Edits to a minibinder against a DUF1838 domain-containing protein

The target was a DUF1838 domain-containing protein from Actinomycetes.

Target sequence: MVFRISGSVYANIPGDALKPDIPHGRKLFGIEGYNIRRLYRVPGTDRLHQLSRELVCYTDPGDPARVLREWANPLDGRTYPVVPINNDAVNFGPFPITPAFAGPPMRRLHDETVWTSDIAVHADYGATLGETFGLVGGVYTAQEMFEFQVDDREVAARTVPGEIPDGAMRVKVSWTRTAPWAPFMGLAESQVRGQLTYRALAWSLDSYADVEPWLRAEVEAHHPLYTAAPDEPGPSQNSWTSFHAKQLDKGTLSWAGWCAAHSRS

Starting binder sequence: MSSEEIYEEVLEFYESLTDEDVEKVQKKNPFARNWLNIPIALGMAASSMSDEQQAQMFKRPMNKVKRMLESDDDDFDFFDD

Predicted starting complex, target first:
Amino acid sequence: MVFRISGSVYANIPGDALKPDIPHGRKLFGIEGYNIRRLYRVPGTDRLHQLSRELVCYTDPGDPARVLREWANPLDGRTYPVVPINNDAVNFGPFPITPAFAGPPMRRLHDETVWTSDIAVHADYGATLGETFGLVGGVYTAQEMFEFQVDDREVAARTVPGEIPDGAMRVKVSWTRTAPWAPFMGLAESQVRGQLTYRALAWSLDSYADVEPWLRAEVEAHHPLYTAAPDEPGPSQNSWTSFHAKQLDKGTLSWAGWCAAHSRS
Amino acid sequence: MSSEEIYEEVLEFYESLTDEDVEKVQKKNPFARNWLNIPIALGMAASSMSDEQQAQMFKRPMNKVKRMLESDDDDFDFFDD
Repeated sequence: MVFRISGSVYANIPGDALKPDIPHGRKLFGIEGYNIRRLYRVPGTDRLHQLSRELVCYTDPGDPARVLREWANPLDGRTYPVVPINNDAVNFGPFPITPAFAGPPMRRLHDETVWTSDIAVHADYGATLGETFGLVGGVYTAQEMFEFQVDDREVAARTVPGEIPDGAMRVKVSWTRTAPWAPFMGLAESQVRGQLTYRALAWSLDSYADVEPWLRAEVEAHHPLYTAAPDEPGPSQNSWTSFHAKQLDKGTLSWAGWCAAHSRS
Repeated sequence: MSSEEIYEEVLEFYESLTDEDVEKVQKKNPFARNWLNIPIALGMAASSMSDEQQAQMFKRPMNKVKRMLESDDDDFDFFDD
């Protein structure tokens, strides 16, 4: 099961911090990717996990099929390698296998079931990674808003009453995120005030084979692990904590050290 | 810790339900045919949630199910929190 994600990332800059080179409301990136997932039943139980990997590439704001490898900071004259959203894994559960599950608060809008999830993100990235985001005390904060829509006729067509569905559900998703600058932009070090606004849509595909050929070529060449969901339960790790772990392996523990290693004039 | 205790409470609650309990809840739940697909969709947001936030996502629906089981009322409002 694949949830295809497509959207844009914008600069959100306070009025007293406006700069000609990074204007407020400018589309800085496209984003193109997916979450690939499967259901895992715990042997001998009525418990499920949802196992997944999530890859979202940053793309040229004028050409969504052109994956960005580098970002040029217009304020410091440096060029940084782009780090995609590459969450491995994104595991959810255990949750019960029961038709008695009521779900989150939901609404009916015409022939669709709709619900929202609003998430205040609060993550401790530690001193080293926190410095790359310009965070006091290493704490990262973001706000995410999801709206999910399911056509009730689509669900009826894809499920057998009284059985556990084994097929992909047709879900449409609207996603908005506000977050600090990405570390690869170098804007936190330049003390540029502002944040990123992500705005995306997501929709269900039956399999990895239904992903566009250009994106499959990118994934197979650069992120081959992301062609499949995990086979068994394990810890979740987001792209920034994974990146932090790699920095510790290289002995780079400060923002200044990271910049020296990962950017060029 | 408290998140692990919430998960255990939720799983034990649902695993304790009889077939009659499940049927009673399904009759009062207009989304009963969607029950598995909703957790699947919620998993899209899981990378952004703390363990505590994830645990709370299961506790609120469990409390609604408890109310459905305790009610003999024909006018049970599924949409009322």

All structures and binding effects described here were computed rather than measured.

With Leu36Lys, Gly43Arg and Phe58Met in place, the binder was predicted to bind worse than the starting design. Lys36 hydrogen-bonded to the target's Gly162 backbone but gave up leucine's packing against target Leu48, Phe95 and Pro165. Met58 lost target Phe92, which Arg43 now touched. The lost nonpolar packing may have outweighed these gains.

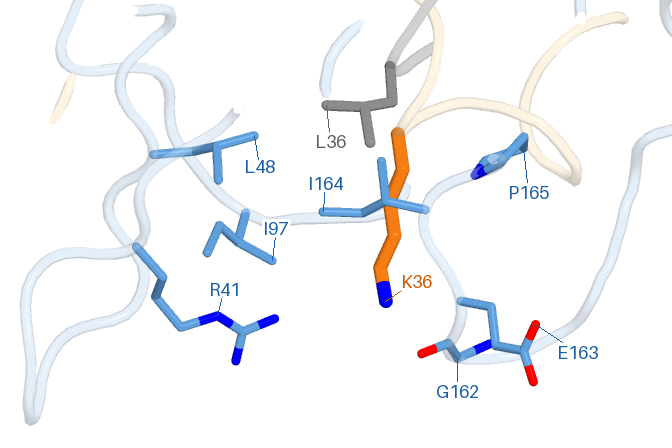
Leu36Lys near target Gly162, Ile164 and Pro165, with the old side chain gray, the new one orange and target residues blue. Throughout, dashed lines are the polar contacts of just the one model drawn; the text follows the consensus of the predictions, so the two can differ.

In the Val25Met, Asn37Trp, Ala46Ile and Met57Leu variant, the predicted interaction was greatly weakened. Originally, binder Val25 touched target Ala100, Asn37 touched Met169, and Ala46 and Met57 shared Phe92. The larger side chains may have crowded these sites, but the variant could not be placed reliably, leaving the cause unresolved.

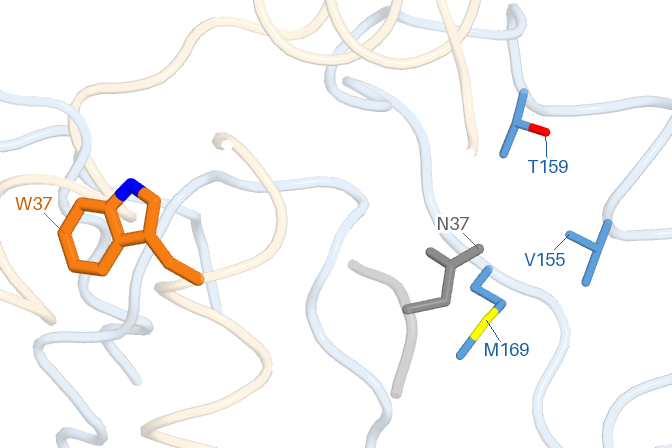
Asn37Trp, laid onto the earlier design's pose, near target Val155, Thr159 and Met169.

Carrying Ala41Gly, Leu42Gly and Ser48Met, the binder was expected to bind less readily. The glycines, which tend to destabilize helices, removed helix 3 packing against target residues including Trp115, Phe148 and Phe92. Met48 reached target Val121 and Tyr140 but lacked serine's hydrogen bond to Glu144, and the binder shifted.

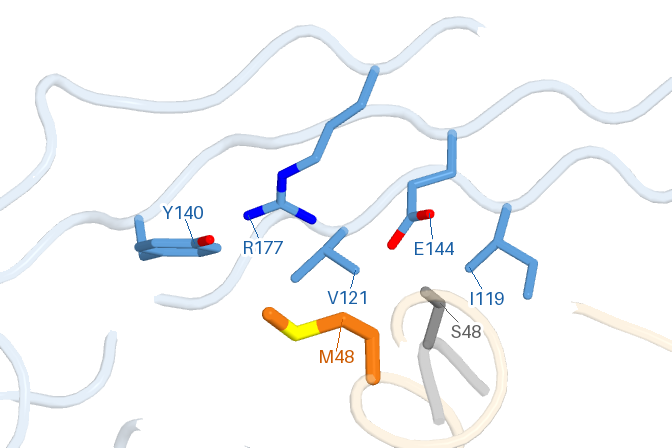
Ser48Met near target Val121, Tyr140 and Glu144.

Glu15Thr, Ile40Phe, Leu42Phe and Pro61Glu, when placed in the running best, shifted predicted binding unfavorably. Thr15 lost the salt bridge from helix 1 to target Arg47, and Phe40 lost the backbone hydrogen bond to target Arg37. Phe42 exchanged target Pro104 for Phe101. New hydrogen bonds from Glu61 to the target backbone at Ala102 and Gly103 apparently did not compensate.

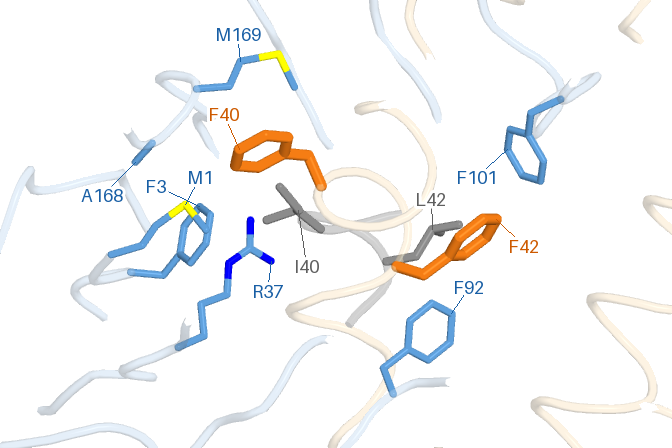
Ile40Phe and Leu42Phe near target Phe3, Arg37, Phe92 and Phe101.

The Val22Ala, Phe31Tyr, Arg33Trp and Met44Arg variant probably bound worse, according to the prediction. Binder Met44 had lain among the target's nonpolar Phe3, Phe148 and Val173, whereas Arg44 sat near target Arg177, suggesting charge repulsion. In the shifted pose, Trp33 gained packing, but Ala22 left target Pro99 and Tyr31 traded its position's former partners for target Trp115.

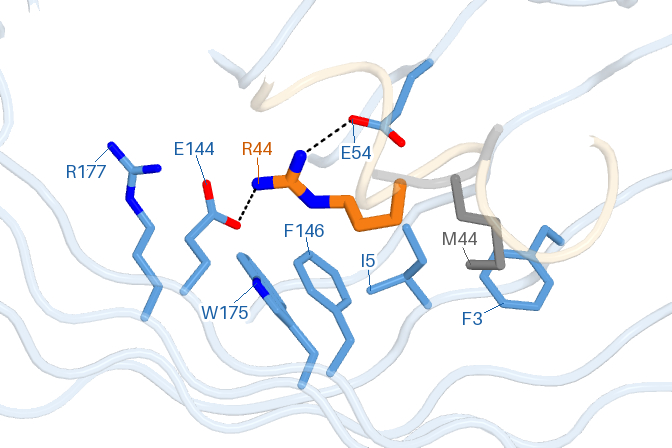
Met44Arg near target Phe3, Phe146 and Arg177.

With Glu15Arg, Phe31Leu, Met44Ala and Val65Ala in place, modelled binding was worse. The binder moved, with Arg15 pairing with target Asp46 instead of Arg47, and Leu31 reaching target Trp115, Val150 and Val155. Binder position 65 remained peripheral. Ala44 lost methionine's packing, again suggesting that this site suited a large nonpolar side chain.

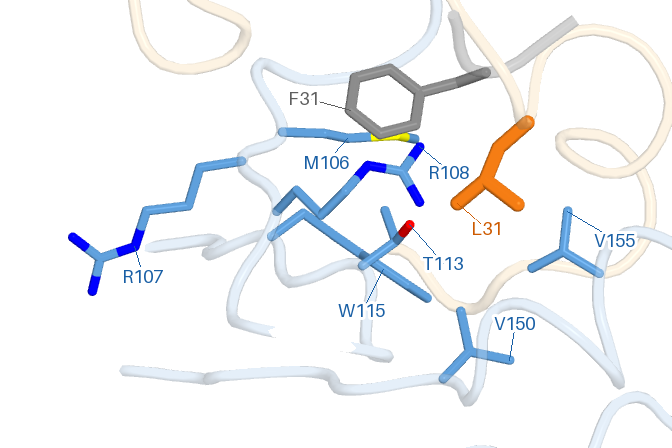
Phe31Leu near target Met106, Trp115, Val150 and Val155.

In the Tyr14Lys, Val22Tyr and Arg60Ala variant, the computed interaction was much weaker. Binder Tyr14 had rested on target Pro96, Thr98, Ala100 and Phe101, and Val22 on target Pro99, while Arg60 made little contact. Lysine would likely suit this largely nonpolar loop poorly, although no dependable pose emerged to support that explanation.

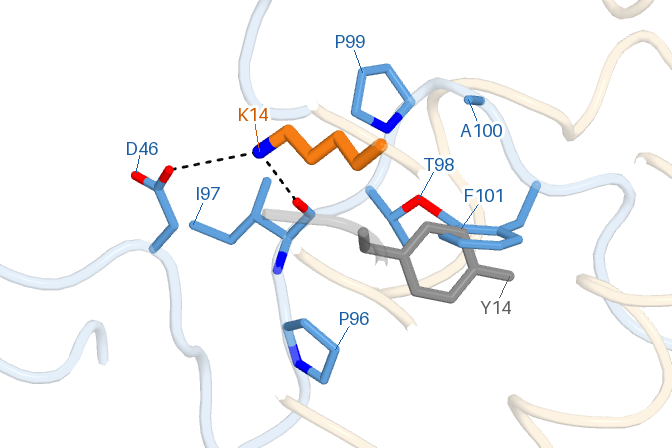
Tyr14Lys near target Pro96, Thr98, Ala100 and Phe101.

Given Trp35Gly, Pro61Asn and Phe78Tyr, the binder was predicted to bind more readily, and this variant replaced the starting design as the running best. Asn61, in helix 4, hydrogen-bonded to the target backbone at Gly103. Tyr78 exchanged packing on target Met106 for hydrogen bonds to the backbone of Ala102 and Pro104. Gly35 surrendered tryptophan's contacts with target Ile97, Thr98 and Pro99. The new amide and hydroxyl plausibly satisfied exposed backbone groups, though no edit was tested alone.

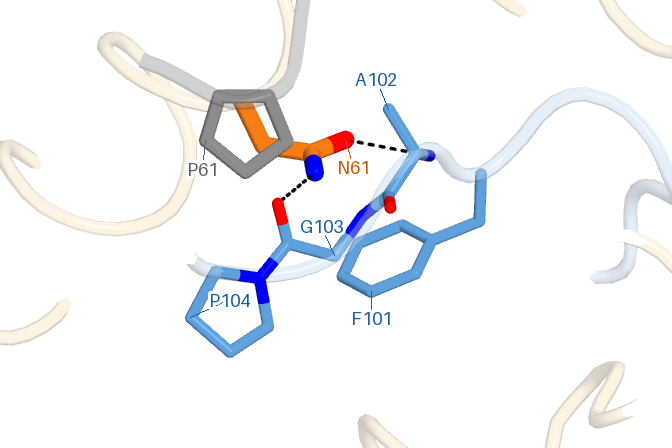
Pro61Asn near target Phe101, Ala102, Gly103 and Pro104.

Tyr14Asn, Leu36Tyr, Asn37Tyr and Phe58Met, introduced into the new running best, moved predicted binding in the unfavorable direction. Both new tyrosines made broader contact, but Asn14 retained only target Pro96 and Met58 only target Phe95. Losing the aromatic rings that had both met target Phe101 may have cost more than the tyrosines added.

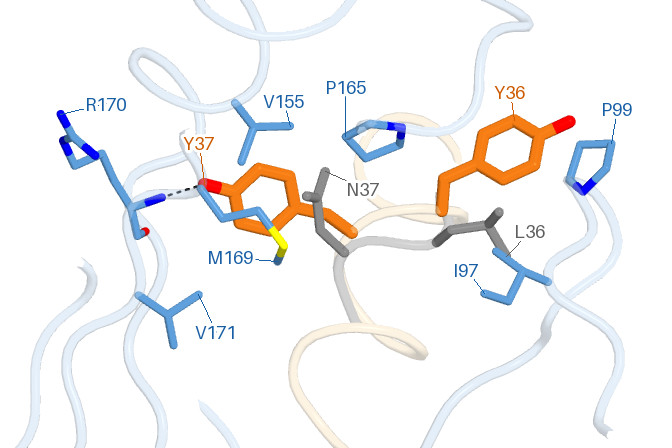
Leu36Tyr and Asn37Tyr near target Ile97, Pro165, Met169 and Arg170.

The Glu8Val, Gly43Ala and Asn61His variant was predicted to bind worse. Val8 lost a salt bridge to target Arg47, and Ala43 replaced a backbone hydrogen bond to target Arg37 with packing on Gln50 and Phe92. His61 still touched target Gly103 but no longer hydrogen-bonded to it. Each edit thus removed a polar interaction, and any could have contributed.

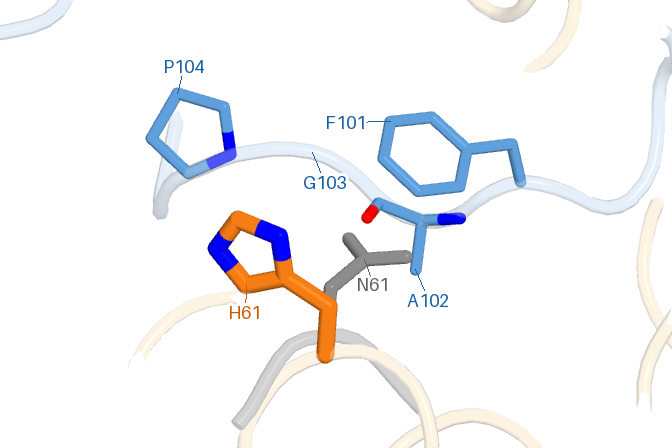
Asn61His near target Phe101, Gly103 and Pro104.

With Ile40Val, Lys64Asn and Tyr78Phe in place, the binder was expected to bind worse. The shorter Val40 no longer reached target Pro165 or Met169, and Asn64 lost target Ala102. Phe78 packed against the target loop but could not hydrogen-bond to its backbone, consistent with a useful role for the tyrosine hydroxyl.

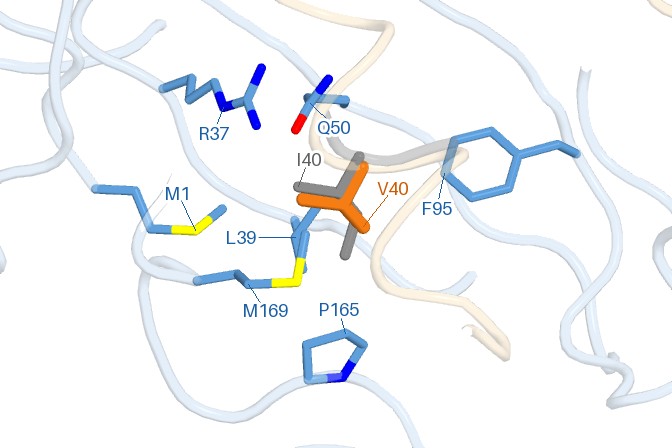
Ile40Val near target Leu39, Gln50, Pro165 and Met169.

In the Asn34Tyr, Ile38Gly and Ala46Tyr variant, the modelled interaction was weakened. Gly38 abandoned isoleucine's packing against target Pro104, Met106 and Trp115, and may also have loosened helix 3. Tyr34 touched target Val155 but lacked asparagine's hydrogen bonds to Thr113 and Asp152. Despite its size, Tyr46 found no partner beyond target Phe92.

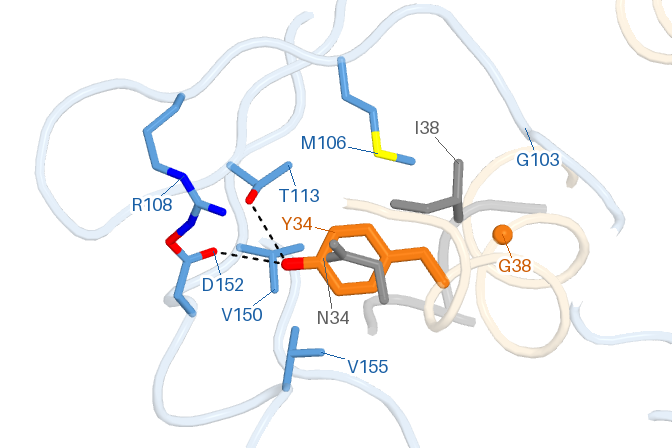
Asn34Tyr and Ile38Gly near target Met106, Thr113, Asp152 and Val155.

Bearing Ala45Ile, Phe58Ile and Tyr78Ala, the binder was computed to bind less readily. Ile45 added contact with target Ile119 and Phe148, but Ile58 lost target Phe92 and Ala78 lost the hydrogen bonds to the target backbone. These losses echoed earlier replacements of binder Phe58 and Tyr78 and offered the likeliest explanation.

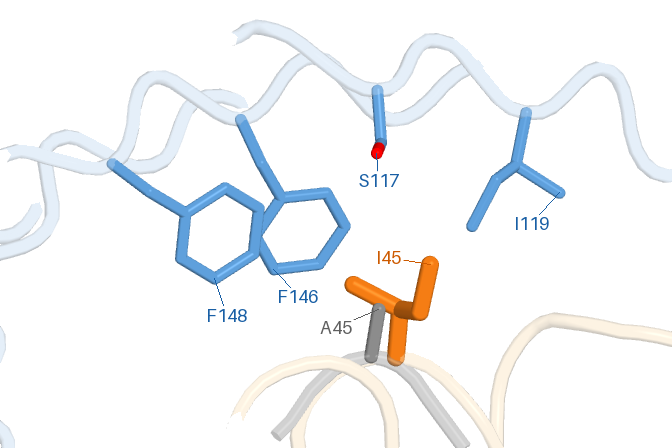
Ala45Ile near target Ile119, Phe146 and Phe148.

Asn29Tyr, Phe31Leu, Pro39Val and Met44Phe, when placed in the running best, left predicted binding about where it was and were not kept. Phe44 packed broadly against nonpolar target residues, including Phe3, Ile5, Phe146 and Phe148. However, Tyr29 and Val39 lost hydrogen bonds to target Phe101 and Gln50, respectively, and Leu31 retained only target Met106. Gains and losses may have cancelled.

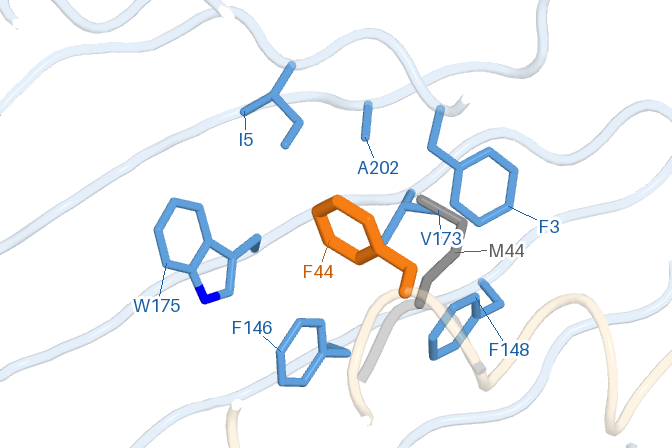
Met44Phe near target Phe3, Ile5, Phe146 and Phe148.

The Tyr14Phe, Asn34Tyr, Gly35Glu and Leu42Met variant was predicted to bind better and became the running best. Phe14 kept all of tyrosine's partners, suggesting that the ring sufficed. This time Tyr34 preserved the hydrogen bonds to target Thr113 and Asp152 while packing against Val150, Val155 and Met169, so its effect apparently depended on the accompanying edits. Glu35 reached target Thr159 and Pro161, where glycine had made no lasting contact. Met42 moved from target Phe92, Pro104 and Trp115 to Phe101 and Gly103. The binder loop's broader contact plausibly helped.

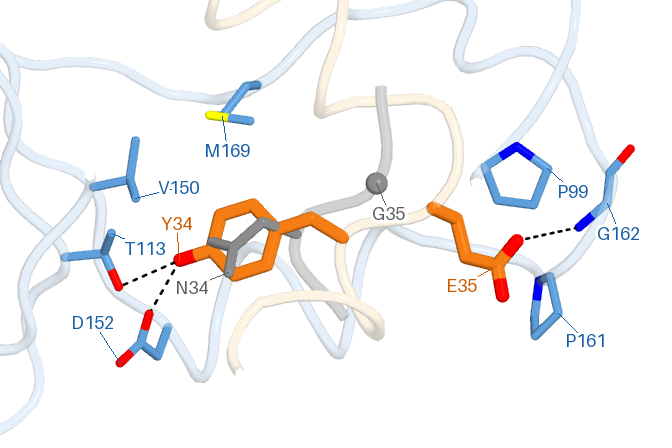
Asn34Tyr and Gly35Glu near target Thr113, Asp152, Pro161 and Met169.

With Leu17Phe, Tyr34Trp, Glu35Lys and Ile38Asn in place, predicted binding was far worse. Trp34 still packed but lost the hydrogen bonds to target Thr113 and Asp152. Lys35 left target Thr159 and Pro161, and the polar Asn38 lost target Phe101. Contact between Phe17 and target Ala100 apparently did little to offset these losses.

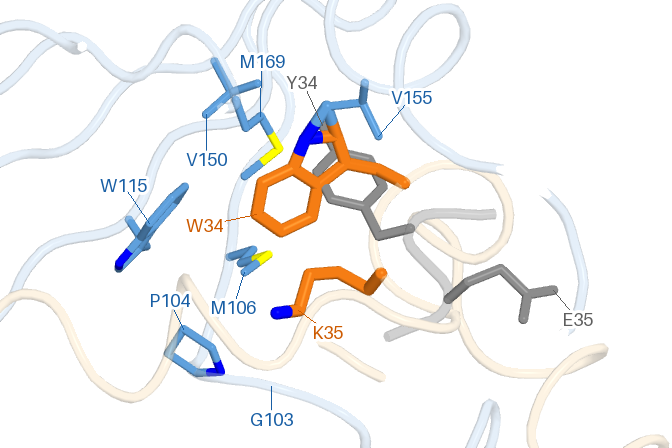
Tyr34Trp and Glu35Lys near target Met106, Trp115, Val150 and Met169.

In the Asn37Leu, Ile38Tyr and Ser47His variant, the predicted interaction was weakened. Tyr38 spread from target Phe101 to Met106 and Trp115, and His47 added a hydrogen bond to target Glu144. Conversely, Leu37 lost the hydrogen bond to target Thr159, and binder Asn29 lost its bonds to the target backbone. These mixed changes did not clearly explain the outcome.

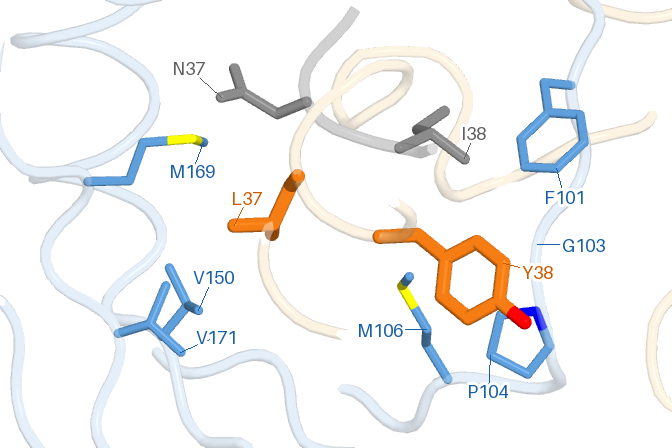
Asn37Leu and Ile38Tyr near target Phe101, Met106, Val150 and Met169.

The best design overall carried Tyr14Phe, Asn34Tyr, Trp35Glu (by way of glycine), Leu42Met, Pro61Asn and Phe78Tyr. It was predicted to bind far better than the starting design, with a confidently modelled interface.

Final binder sequence: MSSEEIYEEVLEFFESLTDEDVEKVQKKNPFARYELNIPIAMGMAASSMSDEQQAQMFKRNMNKVKRMLESDDDDFDYFDD

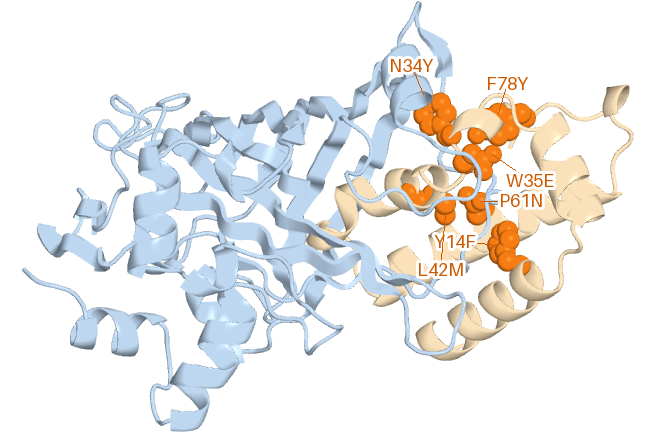
The final complex, with the target pale blue, the binder pale orange and side chains that differ from the start as orange spheres.

Because edits were always combined, preferences at single positions remained inferences. The predictions favored aromatic rings at binder positions 14 and 58 against the target stretch from Phe92 to Phe101. In helix 3, they favored nonpolar Ile38, Ile40 and Met42, with methionine or possibly phenylalanine at 44 against target Phe3 and Phe148. Around this packing they favored specific polar partners: binder Glu8 and Glu15 for target Arg47; Asn29, Asn61 and Tyr78 for the target backbone from Phe101 to Pro104; Tyr34 for target Thr113 and Asp152; and Asn37 for target Thr159. They argued against new glycines in helix 3, a small or positively charged residue at 44, and extra bulk gained at the expense of existing hydrogen bonds.